# Nanobody design against the flagellar secretion chaperone FliS

Target, FliS from Chloroflexota: MKLPNPYQQYQATQIQTASTGELVLLLYDGAVRFLSRAQAALAERRLDDASADLVRAQEIVLELVAGLDLERGGALAANLRELYLFIYKTLLEANLRKDGTAIATALRLLEPVRSAWQAVVRGEAEAVQPARGGMVA

Starting nanobody, numbered sequentially along the chain: EVQLVESGGGLVQAGESLRLSCAASGSRFRFIQNGWYRQPPGKQREGVAAIMYEGAIEYAESVKGRFAISKANAKNTVYLQMNSLRPEDTAVYYCKVSGLRGEYWGQGTQVTVSS

All structures and outcomes described here were computed rather than measured, and real binding may differ.

## Step 1: Glu54Ile

The mutation Glu54Ile, in the nanobody's CDR2 loop, scored below the starting sequence. Neither version could be placed reliably on FliS, so no contacts explained the cost of trading an acid for a branched hydrophobic residue. The starting sequence remained the working design.

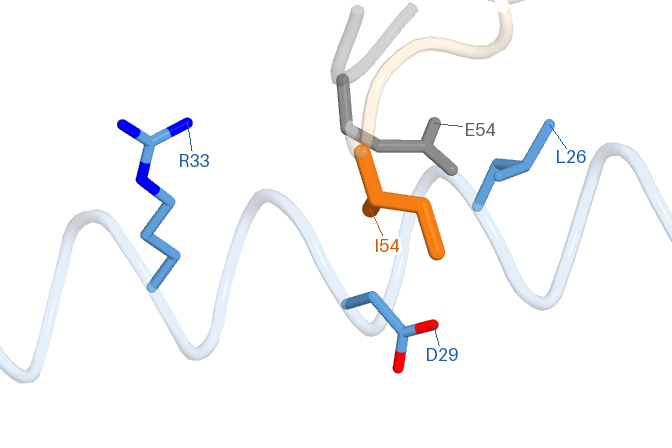
Glu54Ile with target Leu26, Asp29 and Arg33, showing the old side chain in gray, the new one in orange and the target's residues in blue. Dashes in these pictures mark polar contacts in a single prediction; the discussion ignores those that don't recur across predictions.

## Step 2: Phe29His and Arg30Ile

With Phe29His and Arg30Ile in CDR1, predicted affinity increased, and both entered the working design. The nanobody now had a well-defined position on FliS. Its Ile30 lay against Glu59, Ile60 and Glu63 of a target helix and made a backbone hydrogen bond to that Glu63, which the binder's His29 only brushed.

A compact hydrocarbon probably suited target Ile60 and the glutamates' carbon stems better than a long, charged arginine. The contacts pointed to position 30, but neither mutation was tested alone.

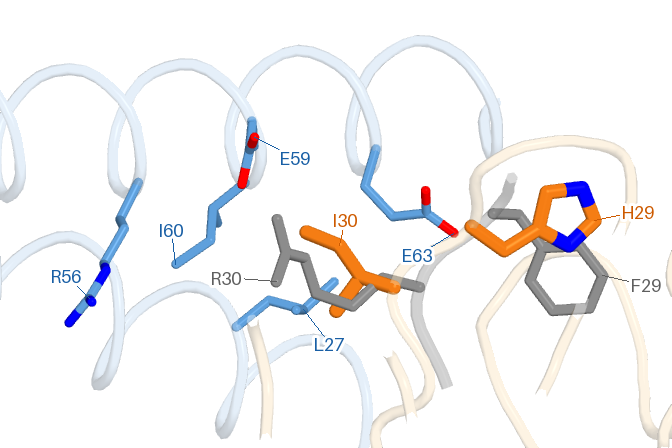
Phe29His and Arg30Ile with target Leu27, Arg56, Glu59, Ile60 and Glu63.

## Step 3: Glu58Lys and Glu103Ser

Glu58Lys in CDR2 and Glu103Ser in CDR3 together scored above the working design and were kept. The binder's Glu58 had rested on target Ile15, which the lysine scarcely reached. Its Glu103 had grazed target Thr17, and the serine made no lasting contact.

These thinner contacts did not explain the gain. Removing two negative charges and adding a positive one may have suited a site containing target Glu59 and Glu63.

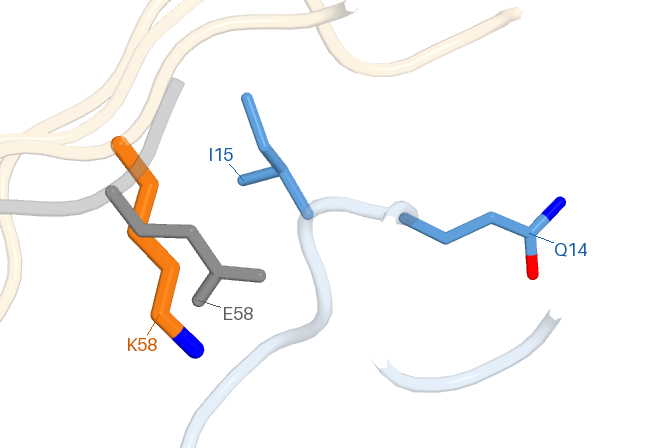
Glu58Lys with target Gln14 and Ile15.

## Step 4: Ile32Trp and Gln33Tyr

Predicted affinity decreased when Ile32Trp and Gln33Tyr were made in CDR1, and the pair was dropped. The binder's Ile32 had fitted against target Leu23, Leu26 and Leu27, of which tryptophan kept only Leu26. Its Gln33 had hydrogen-bonded to the backbone of target Gln16 and Ala18 while leaning on Thr17, whereas tyrosine found no stable partner.

The nanobody shifted, perhaps to accommodate the bulky rings. A new salt bridge from its Arg28 to target Glu59 and a hydrogen bond from its Tyr53 to target Arg56 apparently did not compensate.

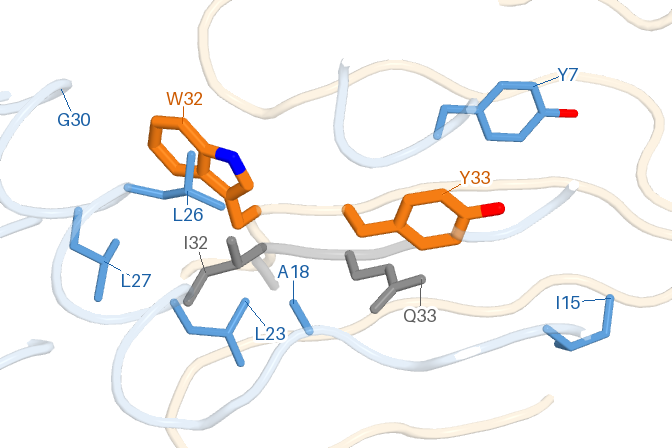
Ile32Trp and Gln33Tyr with target residues including Ala18, Leu23, Leu26 and Leu27.

## Step 5: Leu100Met

Leu100Met, in CDR3, scored below the working design, so leucine stayed. It had nestled among target Leu23, Val24, Leu27, Leu64 and Gly67. Methionine kept most of these but exchanged Leu64 for Glu63, and the backbone hydrogen bond from binder Ile30 to target Glu63 disappeared. Since both side chains are hydrophobic, the difference probably lay in shape, with branched leucine fitting between the helices better than flexible methionine.

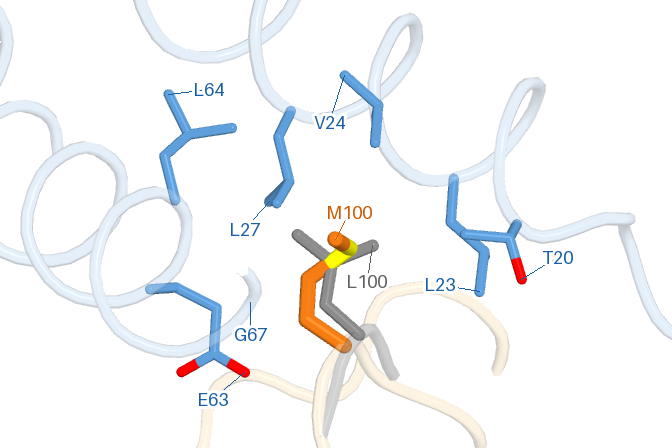
Leu100Met with target residues including Leu23, Val24, Leu27, Glu63 and Leu64.

## Step 6: Gln33Ile and Tyr53Phe

Combining Gln33Ile in CDR1 with Tyr53Phe in CDR2 left predicted affinity about the same, and neither was adopted. Lacking glutamine's amide, binder Ile33 gave up the hydrogen bonds to the target loop and met target Leu23 instead. Binder Lys96 also lost its hydrogen bond to target Thr17.

Meanwhile, the ring at binder position 53 left target Phe34, kept Ile60 and added Leu26, Leu27 and Gly30, and binder Tyr37 reached target Ile15. Added nonpolar packing may have balanced the lost hydrogen bonds.

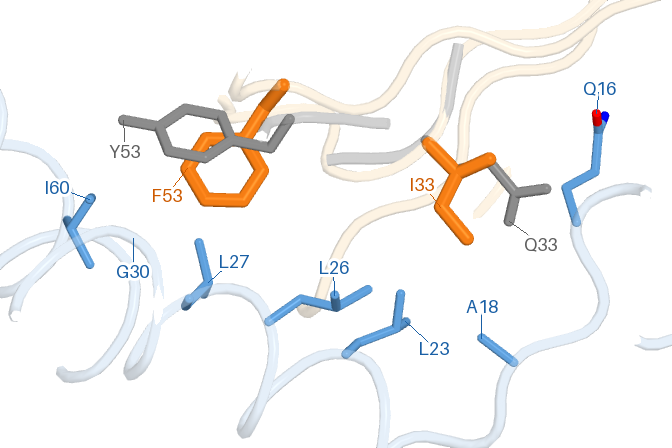
Gln33Ile and Tyr53Phe with target residues including Gln16, Ala18, Leu23, Leu27 and Ile60.

## Step 7: Ile30His and Arg101His

The variant carrying Ile30His in CDR1 and Arg101His in CDR3 scored below the working design and was set aside. At position 30, the packing and backbone hydrogen bond dwindled to a faint contact with target Glu63. Binder Arg101 had formed a salt bridge with that glutamate and rested on target Ala66, while histidine, shorter and mostly uncharged, only skimmed Ala66 and Gly67.

Binder Leu100 also lost target Leu64, and binder Tyr53 moved from target Phe34 to Leu27. Either mutation could have loosened the hold around target Glu63.

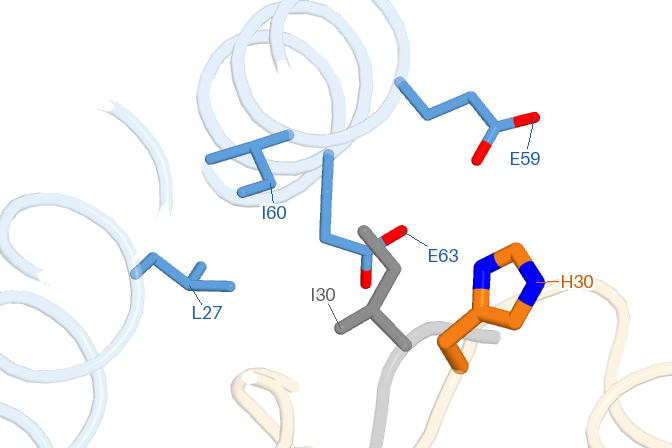
Ile30His with target Leu27, Glu59, Ile60 and Glu63.

## Step 8: Glu54Asn

Glu54Asn, alone in CDR2, increased predicted affinity greatly and joined the working design. Asparagine lay against target Leu26 just as glutamate had, and the changes appeared elsewhere. Binder Met52 gained target Leu26, binder Tyr53 traded target Phe34 for Leu27, and binder Ile30 let go of target Glu59.

A shorter, neutral, still polar side chain may have let CDR2 settle onto the target's leucines. Removing the charge with isoleucine had not helped in step 1, although that was in a nanobody with no reliable placement.

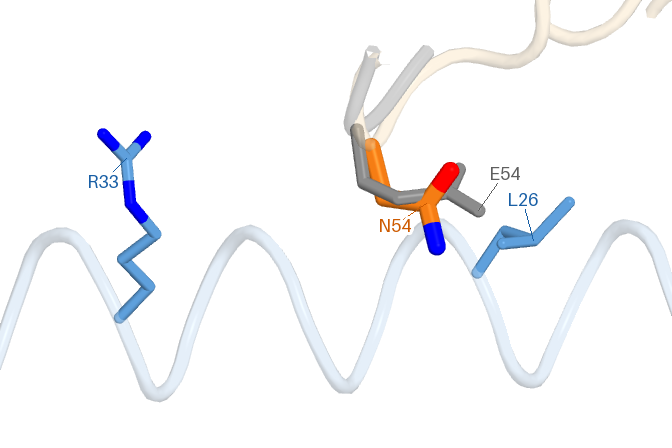
Glu54Asn with target Leu26 and Arg33.

## Step 9: Gly99Leu and Arg101Ile

After Gly99Leu and Arg101Ile in CDR3, predicted affinity decreased sharply, and both were discarded. Binder Gly99 had grazed target Leu23, and the larger leucine added only a light touch on Glu63. Binder Ile101 could not replace arginine's salt bridge to target Glu63 and hardly reached Ala66 and Gly67.

Binder His29 gained packing and a hydrogen bond with target Glu63, and binder Ile30 reached target Leu27, without rescuing the variant. As in step 7, the missing salt bridge was a plausible cause, though losing glycine's flexibility could also have mattered.

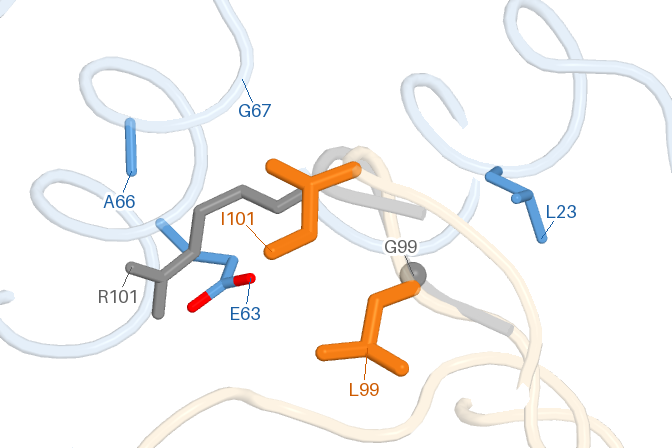
Gly99Leu and Arg101Ile with target Leu23, Glu63, Ala66 and Gly67.

## Step 10: Tyr53Phe and Asn54Ala

The CDR2 pair Tyr53Phe and Asn54Ala scored far below the working design and was not kept. The ring retained target Ile60 but moved from Leu27 to Phe34. Binder Ala54 made a backbone hydrogen bond to target Arg33, while both it and binder Met52 lost target Leu26.

This largely undid the CDR2 packing gained in step 8. Phenylalanine had been tolerated in step 6, which cast suspicion on alanine, but neither step isolated a mutation.

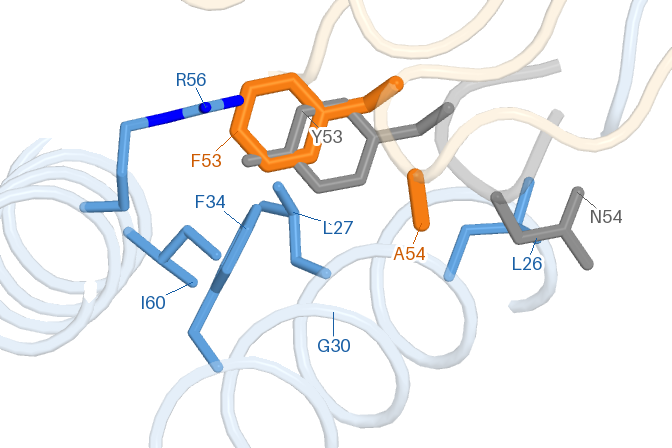
Tyr53Phe and Asn54Ala with target residues including Leu26, Leu27, Phe34 and Ile60.

## Step 11: Tyr53Ile

On its own, Tyr53Ile in CDR2 caused a large decrease in predicted affinity, so tyrosine was retained. Tyrosine had spanned target Leu27 and Ile60, whereas isoleucine touched Leu26 and Ile60. Binder Ile30 also lost its contact with target Ile60. Hydrophobicity alone seemed insufficient here: a flat aromatic ring may have bridged the two helices and supported neighboring packing in a way that a short, branched chain could not.

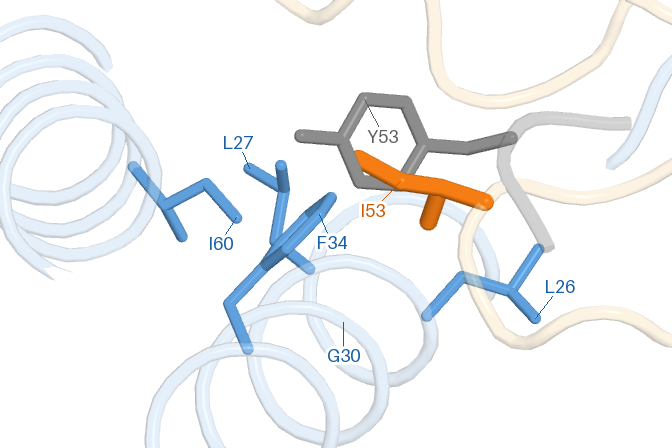
Tyr53Ile with target Leu26, Leu27, Gly30, Phe34 and Ile60.

## Step 12: Ile30His and Ile32Met

With Ile30His and Ile32Met in CDR1, the nanobody scored far below the working design, which stood unchanged. Histidine lost the hold on target Ile60 and Glu63 and merely brushed Glu59. Methionine kept none of the contacts with target Leu23, Leu26 and Leu27.

The nanobody changed position, bringing its Phe31 onto target Leu27, Glu59 and Ile60. Hydrogen bonds from binder Gln33 to target Gln16 and from binder Lys96 to target Thr17 broke, and binder Tyr53 left target Ile60. The two isoleucines had probably helped to align the whole interface.

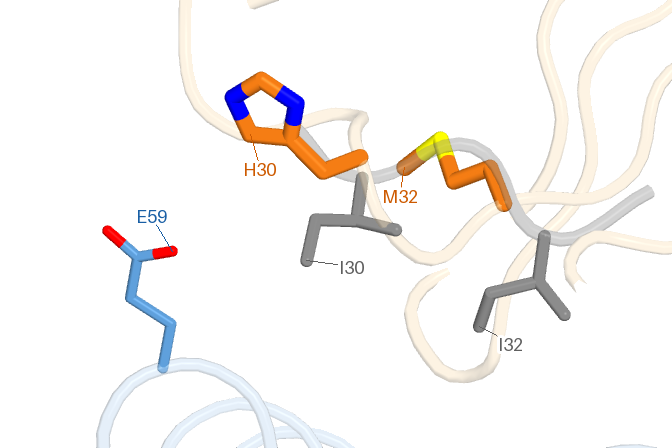
Ile30His and Ile32Met with target Glu59, the old binder overlaid on the new pose.

## Step 13: Ile32Phe and Tyr59Asp

Ile32Phe in CDR1, paired with Tyr59Asp in CDR2, decreased predicted affinity steeply, and neither was carried forward. Binder Ile32 had sat on the target's leucine patch, while binder Tyr59 had only grazed target Ile15. The variant could not be placed with confidence, leaving no new contacts to interpret. An oversized ring at position 32 would be consistent with step 4, but the added negative charge could also have contributed.

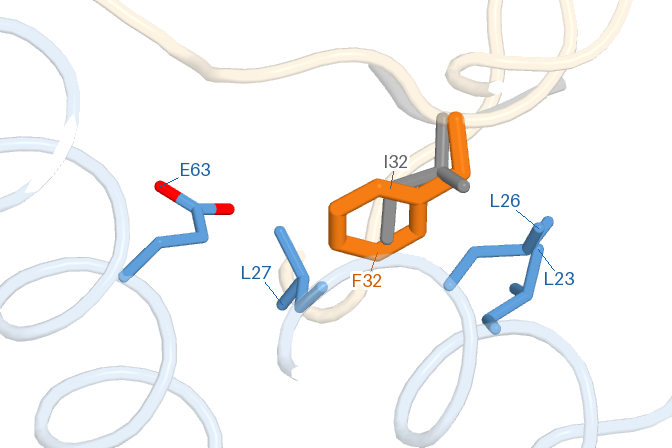
Ile32Phe with target Leu23, Leu26, Leu27 and Glu63.

## Step 14: Leu100Phe

Leu100Phe in CDR3 scored far below the working design and was rejected. Phenylalanine kept target Val24 but left Leu23, Leu27 and Leu64. In a shifted complex, it met target Tyr7, Gln8, Tyr10, Glu63, Ala66 and Gly67, with a backbone hydrogen bond to Glu63.

New contacts formed with target Thr13 and Ile15, but binder Ile30 lost its hydrogen bond to target Glu63, binder Ile32 lost target Leu26, and binder Gln33 lost its bond to target Gln16. The ring was probably too large for leucine's site.

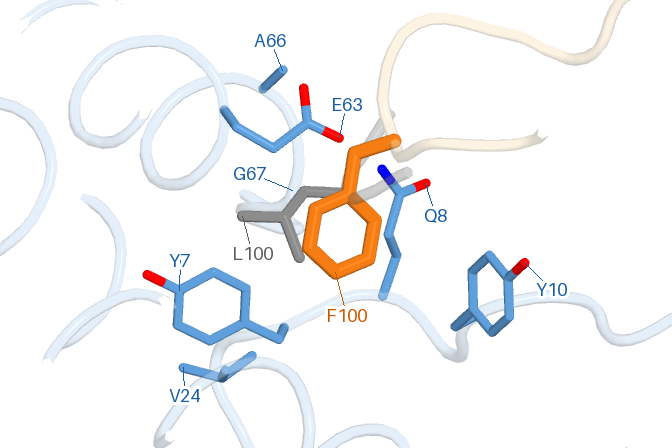
Leu100Phe with target residues including Tyr7, Gln8, Tyr10, Val24 and Glu63.

## Step 15: Leu100Lys

Leu100Lys brought a large decrease in predicted affinity, and leucine stayed in CDR3. Lysine touched target Val24, Leu27 and Gly67 but lost Leu23 and Leu64. Target Leu27 also gained binder Ile30 as a partner and lost binder Tyr53. Lysine's carbon chain could imitate some of leucine's packing, but putting its charge in these hydrophobic surroundings was probably costly.

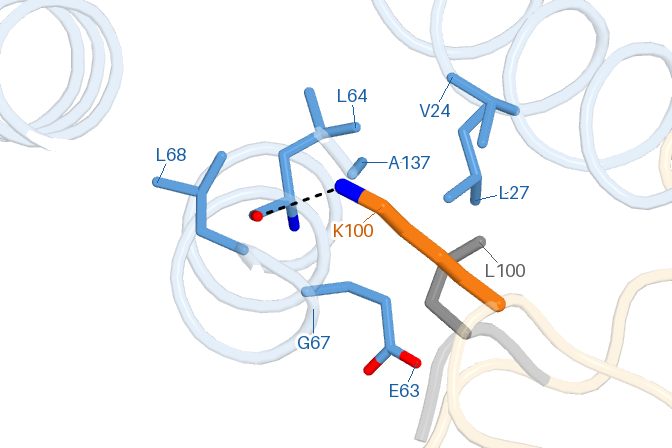
Leu100Lys with target residues including Val24, Leu27, Glu63, Leu64 and Gly67.

## The final design and what FliS favored

The best design was the one reached in step 8, carrying Phe29His, Arg30Ile, Glu54Asn, Glu58Lys and Glu103Ser. It scored far above the starting nanobody and had a confidently predicted interface.

Final sequence: EVQLVESGGGLVQAGESLRLSCAASGSRHIFIQNGWYRQPPGKQREGVAAIMYNGAIKYAESVKGRFAISKANAKNTVYLQMNSLRPEDTAVYYCKVSGLRGSYWGQGTQVTVSS

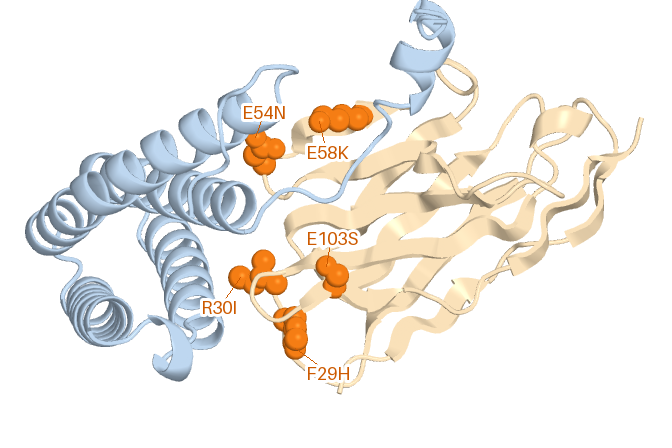
The final complex, with FliS in pale blue, the nanobody in pale orange and the side chains that differ from the start as orange spheres.

The predictions favored medium-sized, branched hydrophobic residues against the target's helices: binder Ile30 on target Ile60, binder Ile32 on target Leu23, Leu26 and Leu27, and binder Leu100 among target Leu23, Val24, Leu27 and Leu64. In CDR2 they favored an aromatic ring at position 53 and a small, neutral amide at 54, which joined binder Met52 on target Leu26.

Around this core, the favored design had polar anchors. Target Glu63 received a salt bridge from binder Arg101 and a backbone hydrogen bond from binder Ile30, while binder Gln33 and Lys96 hydrogen-bonded to the target loop from Gln16 to Ala18. Those loop bonds appeared exchangeable for extra packing. The evidence was clearest at binder positions 53, 54 and 100, which were mutated singly.

The predictions argued against methionine, phenylalanine or lysine at binder position 100 and isoleucine at 53. Less directly, through paired mutations, they disfavored histidine at 30, aromatic residues or methionine at 32, and loss of arginine at 101. Contacts gained by shifting the nanobody never made up for disturbing its fit on the target's leucine patch.